Minibinder design against a polymerase nucleotidyl transferase domain

The target is a polymerase nucleotidyl transferase domain-containing protein from unclassified Elusimicrobiota.

Target sequence: MSKKINRKIKQYLKEINSLLPIKYAYVFGSYMNKHYDPLASDIDIAIFSNTINIKNRHDYTKMCIKSIFKYHLDIQPLLFNTRDLVATGNTFIEQEIKTRGHKIWG

Starting minibinder sequence: RISLPELNLEGLERVLGVDVVPRPGRDSSLPPLSFIIHIKSSDVDVLLRRRRGSWRFTIIEGSDDPETIEAVERVVERLIRELERIEV

Structure prediction before any mutation:
Amino acid sequence: MSKKINRKIKQYLKEINSLLPIKYAYVFGSYMNKHYDPLASDIDIAIFSNTINIKNRHDYTKMCIKSIFKYHLDIQPLLFNTRDLVATGNTFIEQEIKTRGHKIWG
Amino acid sequence: RISLPELNLEGLERVLGVDVVPRPGRDSSLPPLSFIIHIKSSDVDVLLRRRRGSWRFTIIEGSDDPETIEAVERVVERLIRELERIEV
């Protein structure tokens, strides 16, 4: 993984953390494979916070999206409650994030 | 190419009982290729993405039992039809 791009992702996460406390964050999806092209590919980021629930996820996602433009990366945030990392039964989190992803925060 | 005003997102949200957040790509002149959808009746969140020329969904939060998947499919298929209709 590119150290330069990882620094930009961490700068983005630091900005988000000032508005939404981040417990953990993972990069996953196409950023994790060897065919990643920063000009054409998106960067999927899973953000885990104790603040997030089903009722507020939508509004916080809009907030996270508004902050992306200045980093010149196609960052695609997904927000979850932190307990979802330890819960069983969420196949998406277990397979795409925990197994195939990489923790970049926390 | 689709702009969000042409999609009439608020009307679709009301009819389908969903809350939709488009995730725009780096080029704002192109239509979004990704959406996060909360389906109120099933209390699930769905990631809808366009990949390799087709729309696919994944339940990212909430129950994914077969009955819930079937209900989600019905809602998502109506949204996909609207997305494809205005691309033409």
């Amino acid at each position: 993984m590119s150290k330069k791009i990882n620094r930009k992702i961490k700068q983005y996460l630091k900005e988000i953390n000032s508005l939404l406390p981040i417990k953990y964050a993972y990069v996953f999806g196409s950023y994790m494979n060897k065919h990643y092209d920063p000009l054409a590919s998106d960067i999927d980021i899973a953000i885990f916070s104790n603040t997030i629930n089903i009722k507020n996820r939508h509004d916080y996602t809009k907030m996270c999206i508004k902050s992306i433009f200045k980093y010149h990366l196609d960052i695609q945030p997904l927000l979850f409650n932190t307990r979802d990392l330890v819960a069983t039964g969420n196949t998406f989190i277990e397979q795409e994030i925990k197994t195939r992803g990489h923790k970049i925060w926390g | 190419r689709i702009s969000l005003p042409e999609l009439n997102l608020e009307g679709l949200e009301r009819v389908l009982g969903v809350d939709v957040v488009p995730r725009p790509g780096r080029d704002s002149s192109l239509p979004p290729l990704s959406f996060i959808i909360h389906i109120k009746s099933s209390d699930v969140d769905v990631l809808l993405r366009r990949r390799r020329g087709s729309w696919r969904f994944t339940i990212i939060e909430g129950s994914d039992d077969p009955e819930t998947i079937e209900a989600v499919e019905r809602v998502v298929e109506r949204l996909i039809r609207e997305l494809e209709r205005i691309e033409v």

All structures and changes in binding described here are computed predictions, not measurements.

Step 1 combines Asp43Leu and Ile59Met in the binder, and predicted affinity falls. Both are strand positions at the margin of the interface, where Asp43 grazes target Ile54 and Ile59 grazes target Phe92. The variant has no reliable modelled placement, and the loss cannot be assigned to either substitution. The starting design remains the parent sequence.

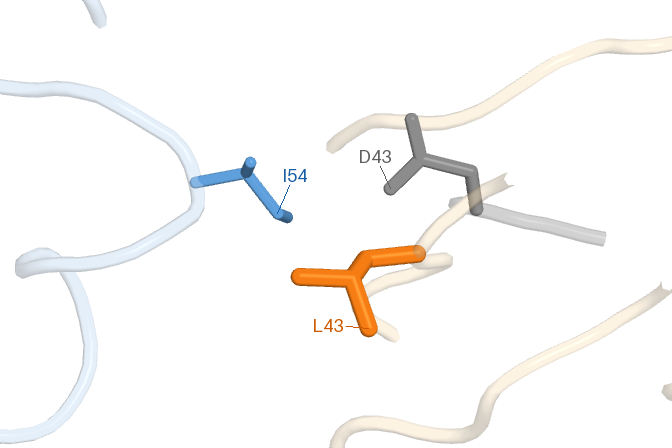
Asp43Leu near target Ile54, with the old side chain in gray, the new one in orange and target residues in blue. These views use one predicted model apiece and draw its polar contacts as dashes; some don't hold up in repeat predictions, and the text doesn't count them.

Step 2 makes Val21Ser, and predicted affinity falls. Val21, on the binder's first strand, rests against His58 and Lys62 of a target helix. With serine the binder finds no dependable position, plausibly because a small polar side chain cannot replace valine's nonpolar surface.

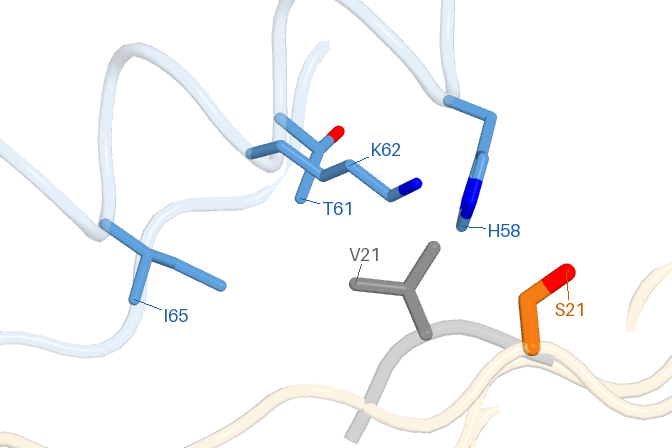
Val21Ser with target His58, Thr61, Lys62 and Ile65.

With Gly11Leu in step 3, predicted affinity holds steady. Neither residue at this position in the first helix makes lasting contact with the target. Elsewhere, binder Ser28 settles against target Phe69, while binder Pro24 loses its backbone hydrogen bond to target Gln76 and binder Asp45 packs less against target Arg57. The parent sequence keeps glycine.

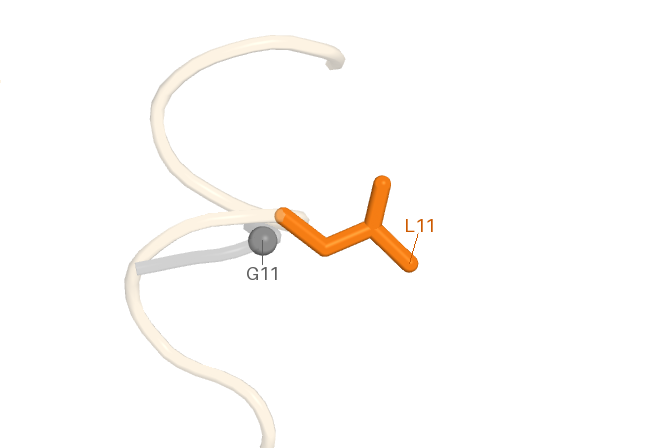
Gly11Leu, with no target residue close enough to draw.

Step 4, Glu61Met, leaves predicted affinity about the same. Binder Glu61, on the fourth strand, forms a salt bridge with target Arg57 but lies near the like charge of target Asp84. Methionine only brushes target Asn90, and the binder shifts, with its Arg23 trading hydrogen bonds to the target backbone for a salt bridge to target Asp42. Removing an attraction and a repulsion together may roughly cancel out. Glutamate stays.

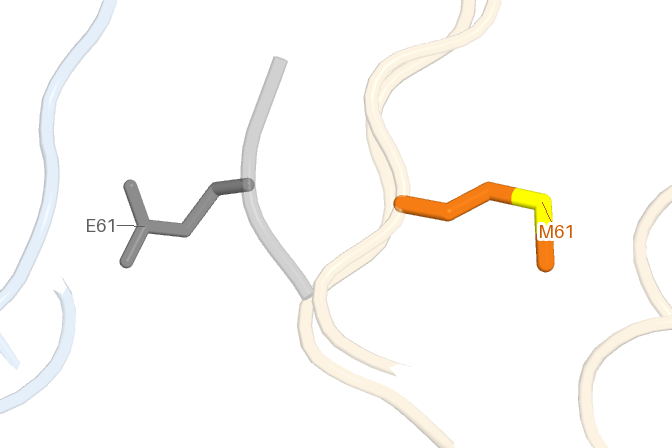
Glu61Met, with the old binder laid onto the new pose and no target residue close enough to draw.

Step 5 makes Asp19Thr, again with little change in predicted affinity. Both side chains lie against target His58 from the first strand, which suggests that this contact does not need a negative charge. The substitution is not kept.

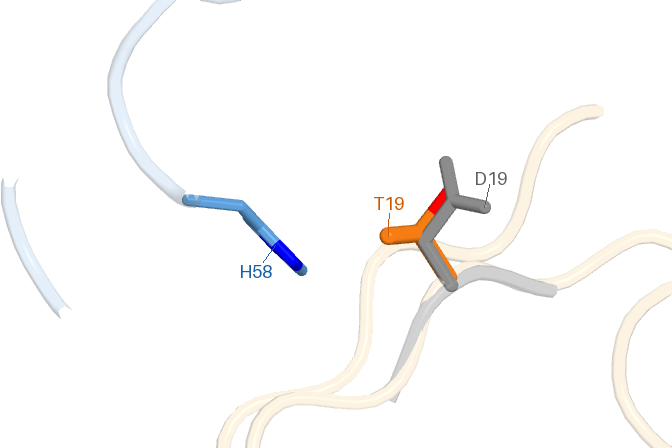
Asp19Thr beside target His58.

In step 6, Val21His, predicted affinity falls. Valine's fit against target His58 and Lys62 gives way to an uncertain placement of the binder. The larger, more polar ring probably suits this spot on the helix poorly.

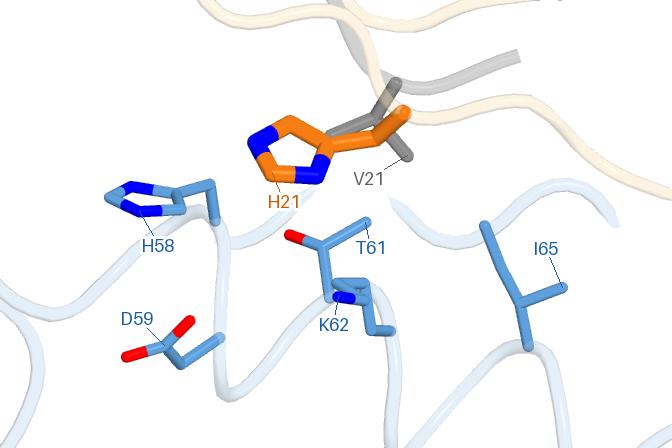
Val21His with target His58, Asp59, Thr61, Lys62 and Ile65.

Step 7 introduces Leu47Tyr, and predicted affinity falls. Leu47, on the third strand, makes a hydrophobic contact with target Leu78, whereas the tyrosine variant cannot be docked with confidence. A rigid ring with a hydroxyl may be too bulky or too polar here.

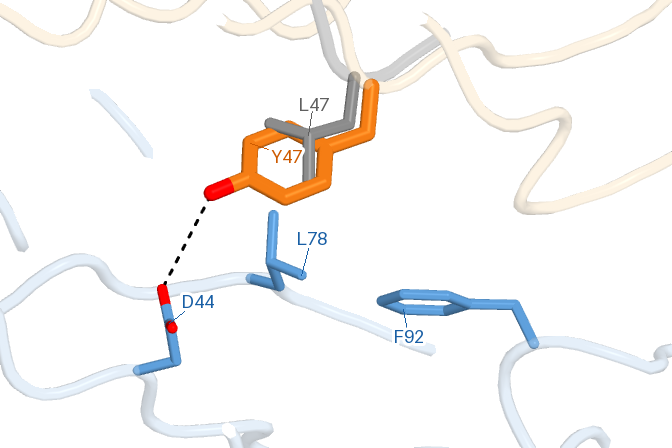
Leu47Tyr with target Asp44, Leu78 and Phe92.

Ile59Val, in step 8, leaves predicted affinity essentially level. Valine skims target Phe92 just as isoleucine does. Binder Pro24 loses its backbone hydrogen bond to target Gln76 and binder Arg26 its packing against target Asp74, at no evident cost. Isoleucine is retained.

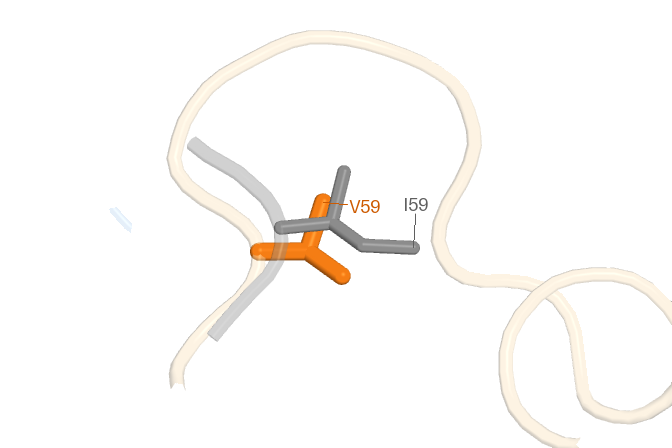
Ile59Val, with no target residue close enough to draw.

Step 9 shortens the same side chain further with Ile59Ala, and predicted affinity falls. No reliable complex emerges, which the faint original contact with target Phe92 hardly explains. Since valine is tolerated, a branched hydrophobic residue may be needed to support the binder's own strand.

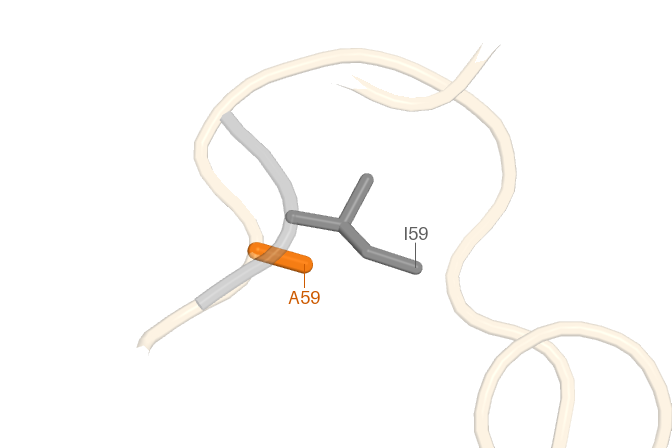
Ile59Ala, with no target residue close enough to draw.

Step 10 pairs Asp19Ser with Ser28Gly, and predicted affinity rises. Ser19 touches target His58 more lightly than aspartate does, and Gly28, in a loop, just reaches target Phe69, where serine has no steady contact. Binder Arg23 gains a salt bridge to target Asp42, and binder Ser34 and Leu47 engage target Gln76 by hydrogen bonding and packing, respectively. Backbone hydrogen bonds linking binder Arg23 and Pro24 to target Gln76 and Pro77 are lost. Neither substitution can be credited alone, and both enter the parent sequence.

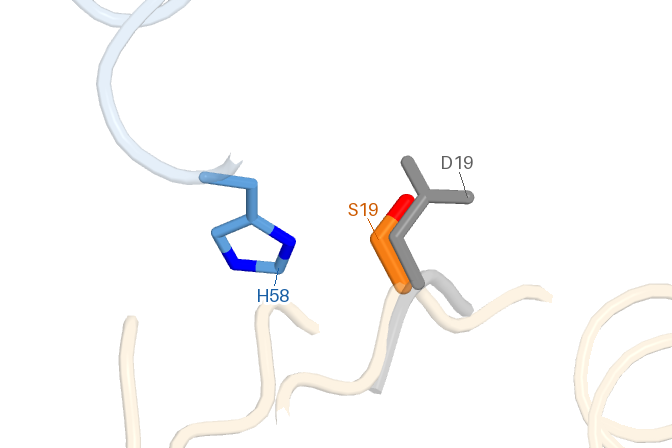
Asp19Ser beside target His58.

In step 11, Leu30Glu, predicted affinity rises. Neither side chain at this loop position holds a contact with the target, and the only change noted elsewhere is a lost salt bridge between binder Arg51 and target Asp42. The contacts do not explain the gain. Glu30 is carried forward.

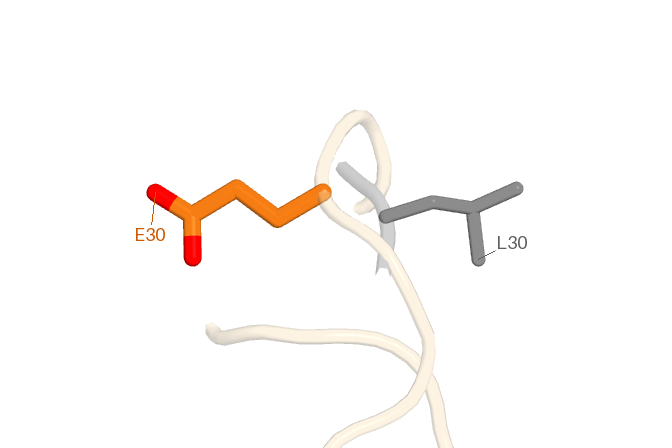
Leu30Glu, with no target residue close enough to draw.

Step 12 combines Gly25Glu and Ile37Phe, and predicted affinity falls sharply. Gly25, in a loop, lightly touches target Phe69, and Ile37, on the second strand, lightly touches target His58. The variant has no dependable placement. Either larger side chain could disturb the binder's shape or fit, but their effects cannot be separated.

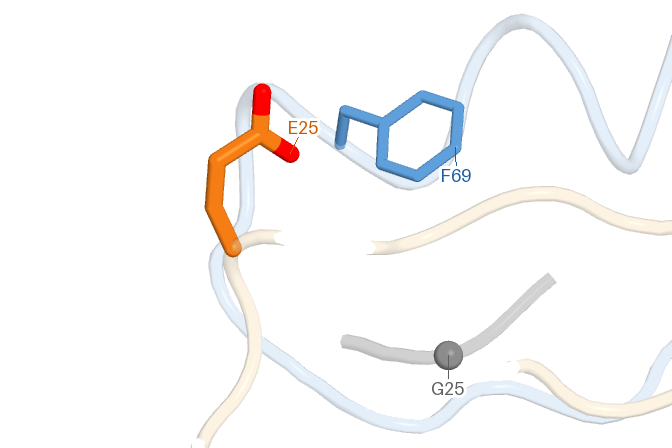
Gly25Glu near target Phe69, with the variant laid onto the earlier design's pose.

With Val21Gln in step 13, predicted affinity falls a long way. The contact with target His58 and Lys62 is again replaced by an uncertain complex. Glutamine is longer and more flexible than serine, so added reach apparently does not make up for losing a compact nonpolar group.

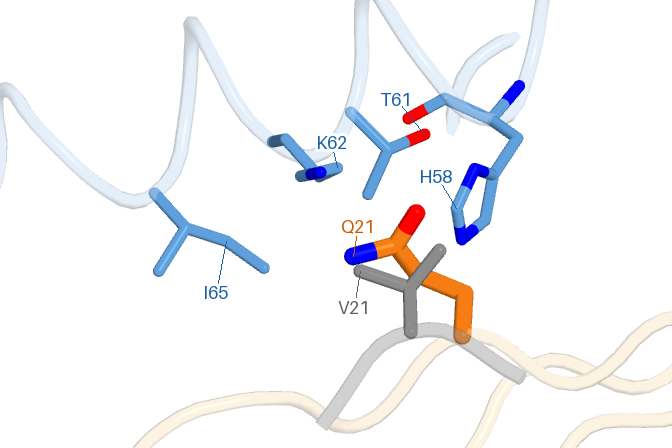
Val21Gln with target His58, Thr61, Lys62 and Ile65.

Step 14 reverses a charge with Arg23Glu, and predicted affinity falls steeply. From the first strand, Arg23 forms a salt bridge with target Asp42, hydrogen bonds to target Gln76 and lies along target Ile65 and Ile68. The glutamate variant has no convincing bound arrangement, probably because the shorter side chain covers less surface and repels Asp42.

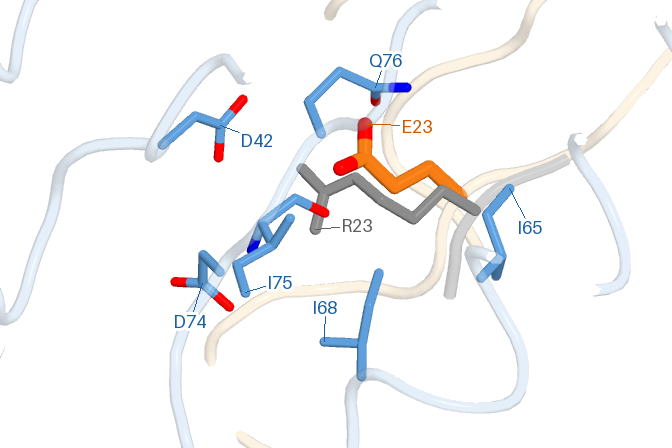
Arg23Glu with target Asp42, Ile65, Ile68, Asp74, Ile75 and Gln76, the variant laid onto the earlier design's pose.

Step 15 makes Val21Thr, and predicted affinity falls by a large margin. Threonine still rests against target Lys62, but hydrogen bonds to target His58 where valine packs against it. Binder Ser19, Pro24 and Arg26 pick up packing contacts, while binder Arg23 loses its salt bridge to target Asp42. Threonine is nearly valine's shape, so polarity is the likely problem, consistent with serine, histidine and glutamine here.

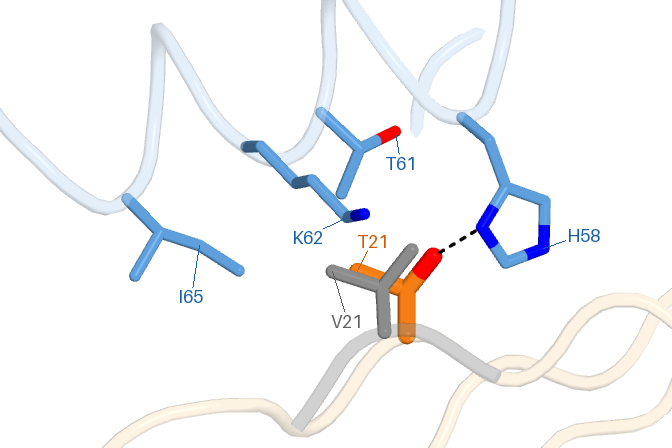
Val21Thr with target His58, Thr61, Lys62 and Ile65.

In step 16, Arg49His, predicted affinity falls heavily. Arg49, on the third strand, forms salt bridges with target Asp42 and Asp44, and the histidine variant cannot be placed reliably. Shorter and mostly uncharged, histidine presumably cannot serve these acidic neighbours.

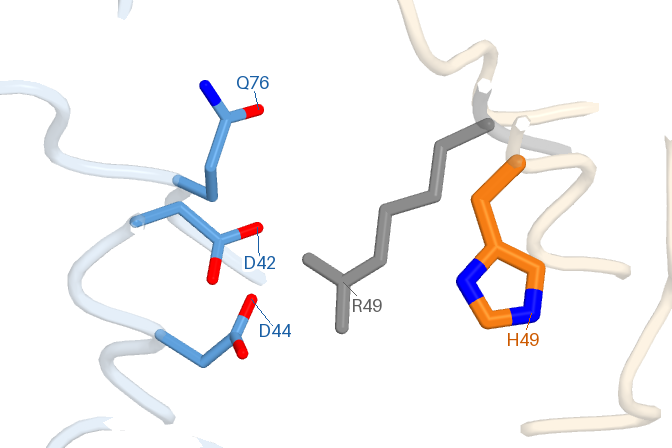
Arg49His with target Asp42, Asp44 and Gln76.

Step 17 makes Glu61Gln, and predicted affinity rises. Glutamate pairs with target Arg57 at the price of sitting near target Asp84, whereas glutamine hydrogen bonds to both. Its neutral amide can donate and accept hydrogen bonds, so it likely relieves the repulsion while keeping polar contacts that methionine cannot make. Gln61 joins the parent sequence.

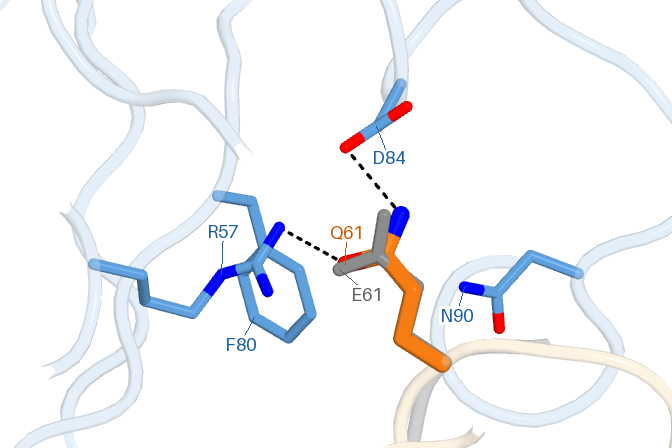
Glu61Gln with target Arg57, Phe80, Asp84 and Asn90.

The best design carries Asp19Ser, Ser28Gly, Leu30Glu and Glu61Gln. Its predicted affinity is far above that of the starting design, and its interface is modelled with confidence.

Final sequence: RISLPELNLEGLERVLGVSVVPRPGRDGSEPPLSFIIHIKSSDVDVLLRRRRGSWRFTIIQGSDDPETIEAVERVVERLIRELERIEV

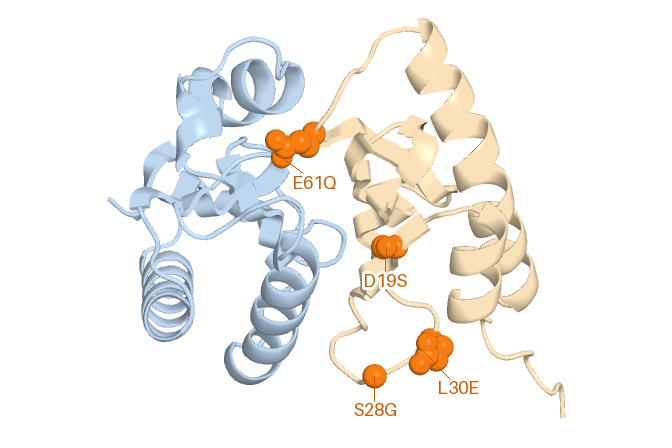
The final complex, with the target in pale blue, the binder in pale orange and side chains that differ from the start as orange spheres.

For this target, the predictions favor a binder whose strands present compact hydrophobic side chains alongside well-matched charges. Binder position 21 prefers valine, against target His58, Thr61 and Lys62, to every polar replacement tried. Arginines are favored at binder positions 23 and 49, facing the acidic patch of target Asp42 and Asp44, with Arg23 also covering target Ile65 and Gln76. Binder position 61, between the opposite charges of target Arg57 and Asp84, does best with a neutral amide. Binder Leu47, finally lying against target Gln76, is preferred to tyrosine, and position 59 accepts isoleucine or valine.

Other binder residues support the modelled interface but are untested by substitution. Ile36, Thr58 and Ile60 cover the hydrophobic surface of target Leu78 and Phe92, and the backbone of Ile60 hydrogen bonds to target Asn90. Binder Arg26 pairs with target Asp74, binder Asp45 with target Arg57, and binder Ser34 with target Gln76. The predictions also favor keeping Ser19 with Gly28, and Glu30, although the reasons are less clear. They argue against polarity at binder position 21, loss of positive charge at 23 or 49, tyrosine at 47, alanine at 59, and the paired substitutions Asp43Leu with Ile59Met and Gly25Glu with Ile37Phe.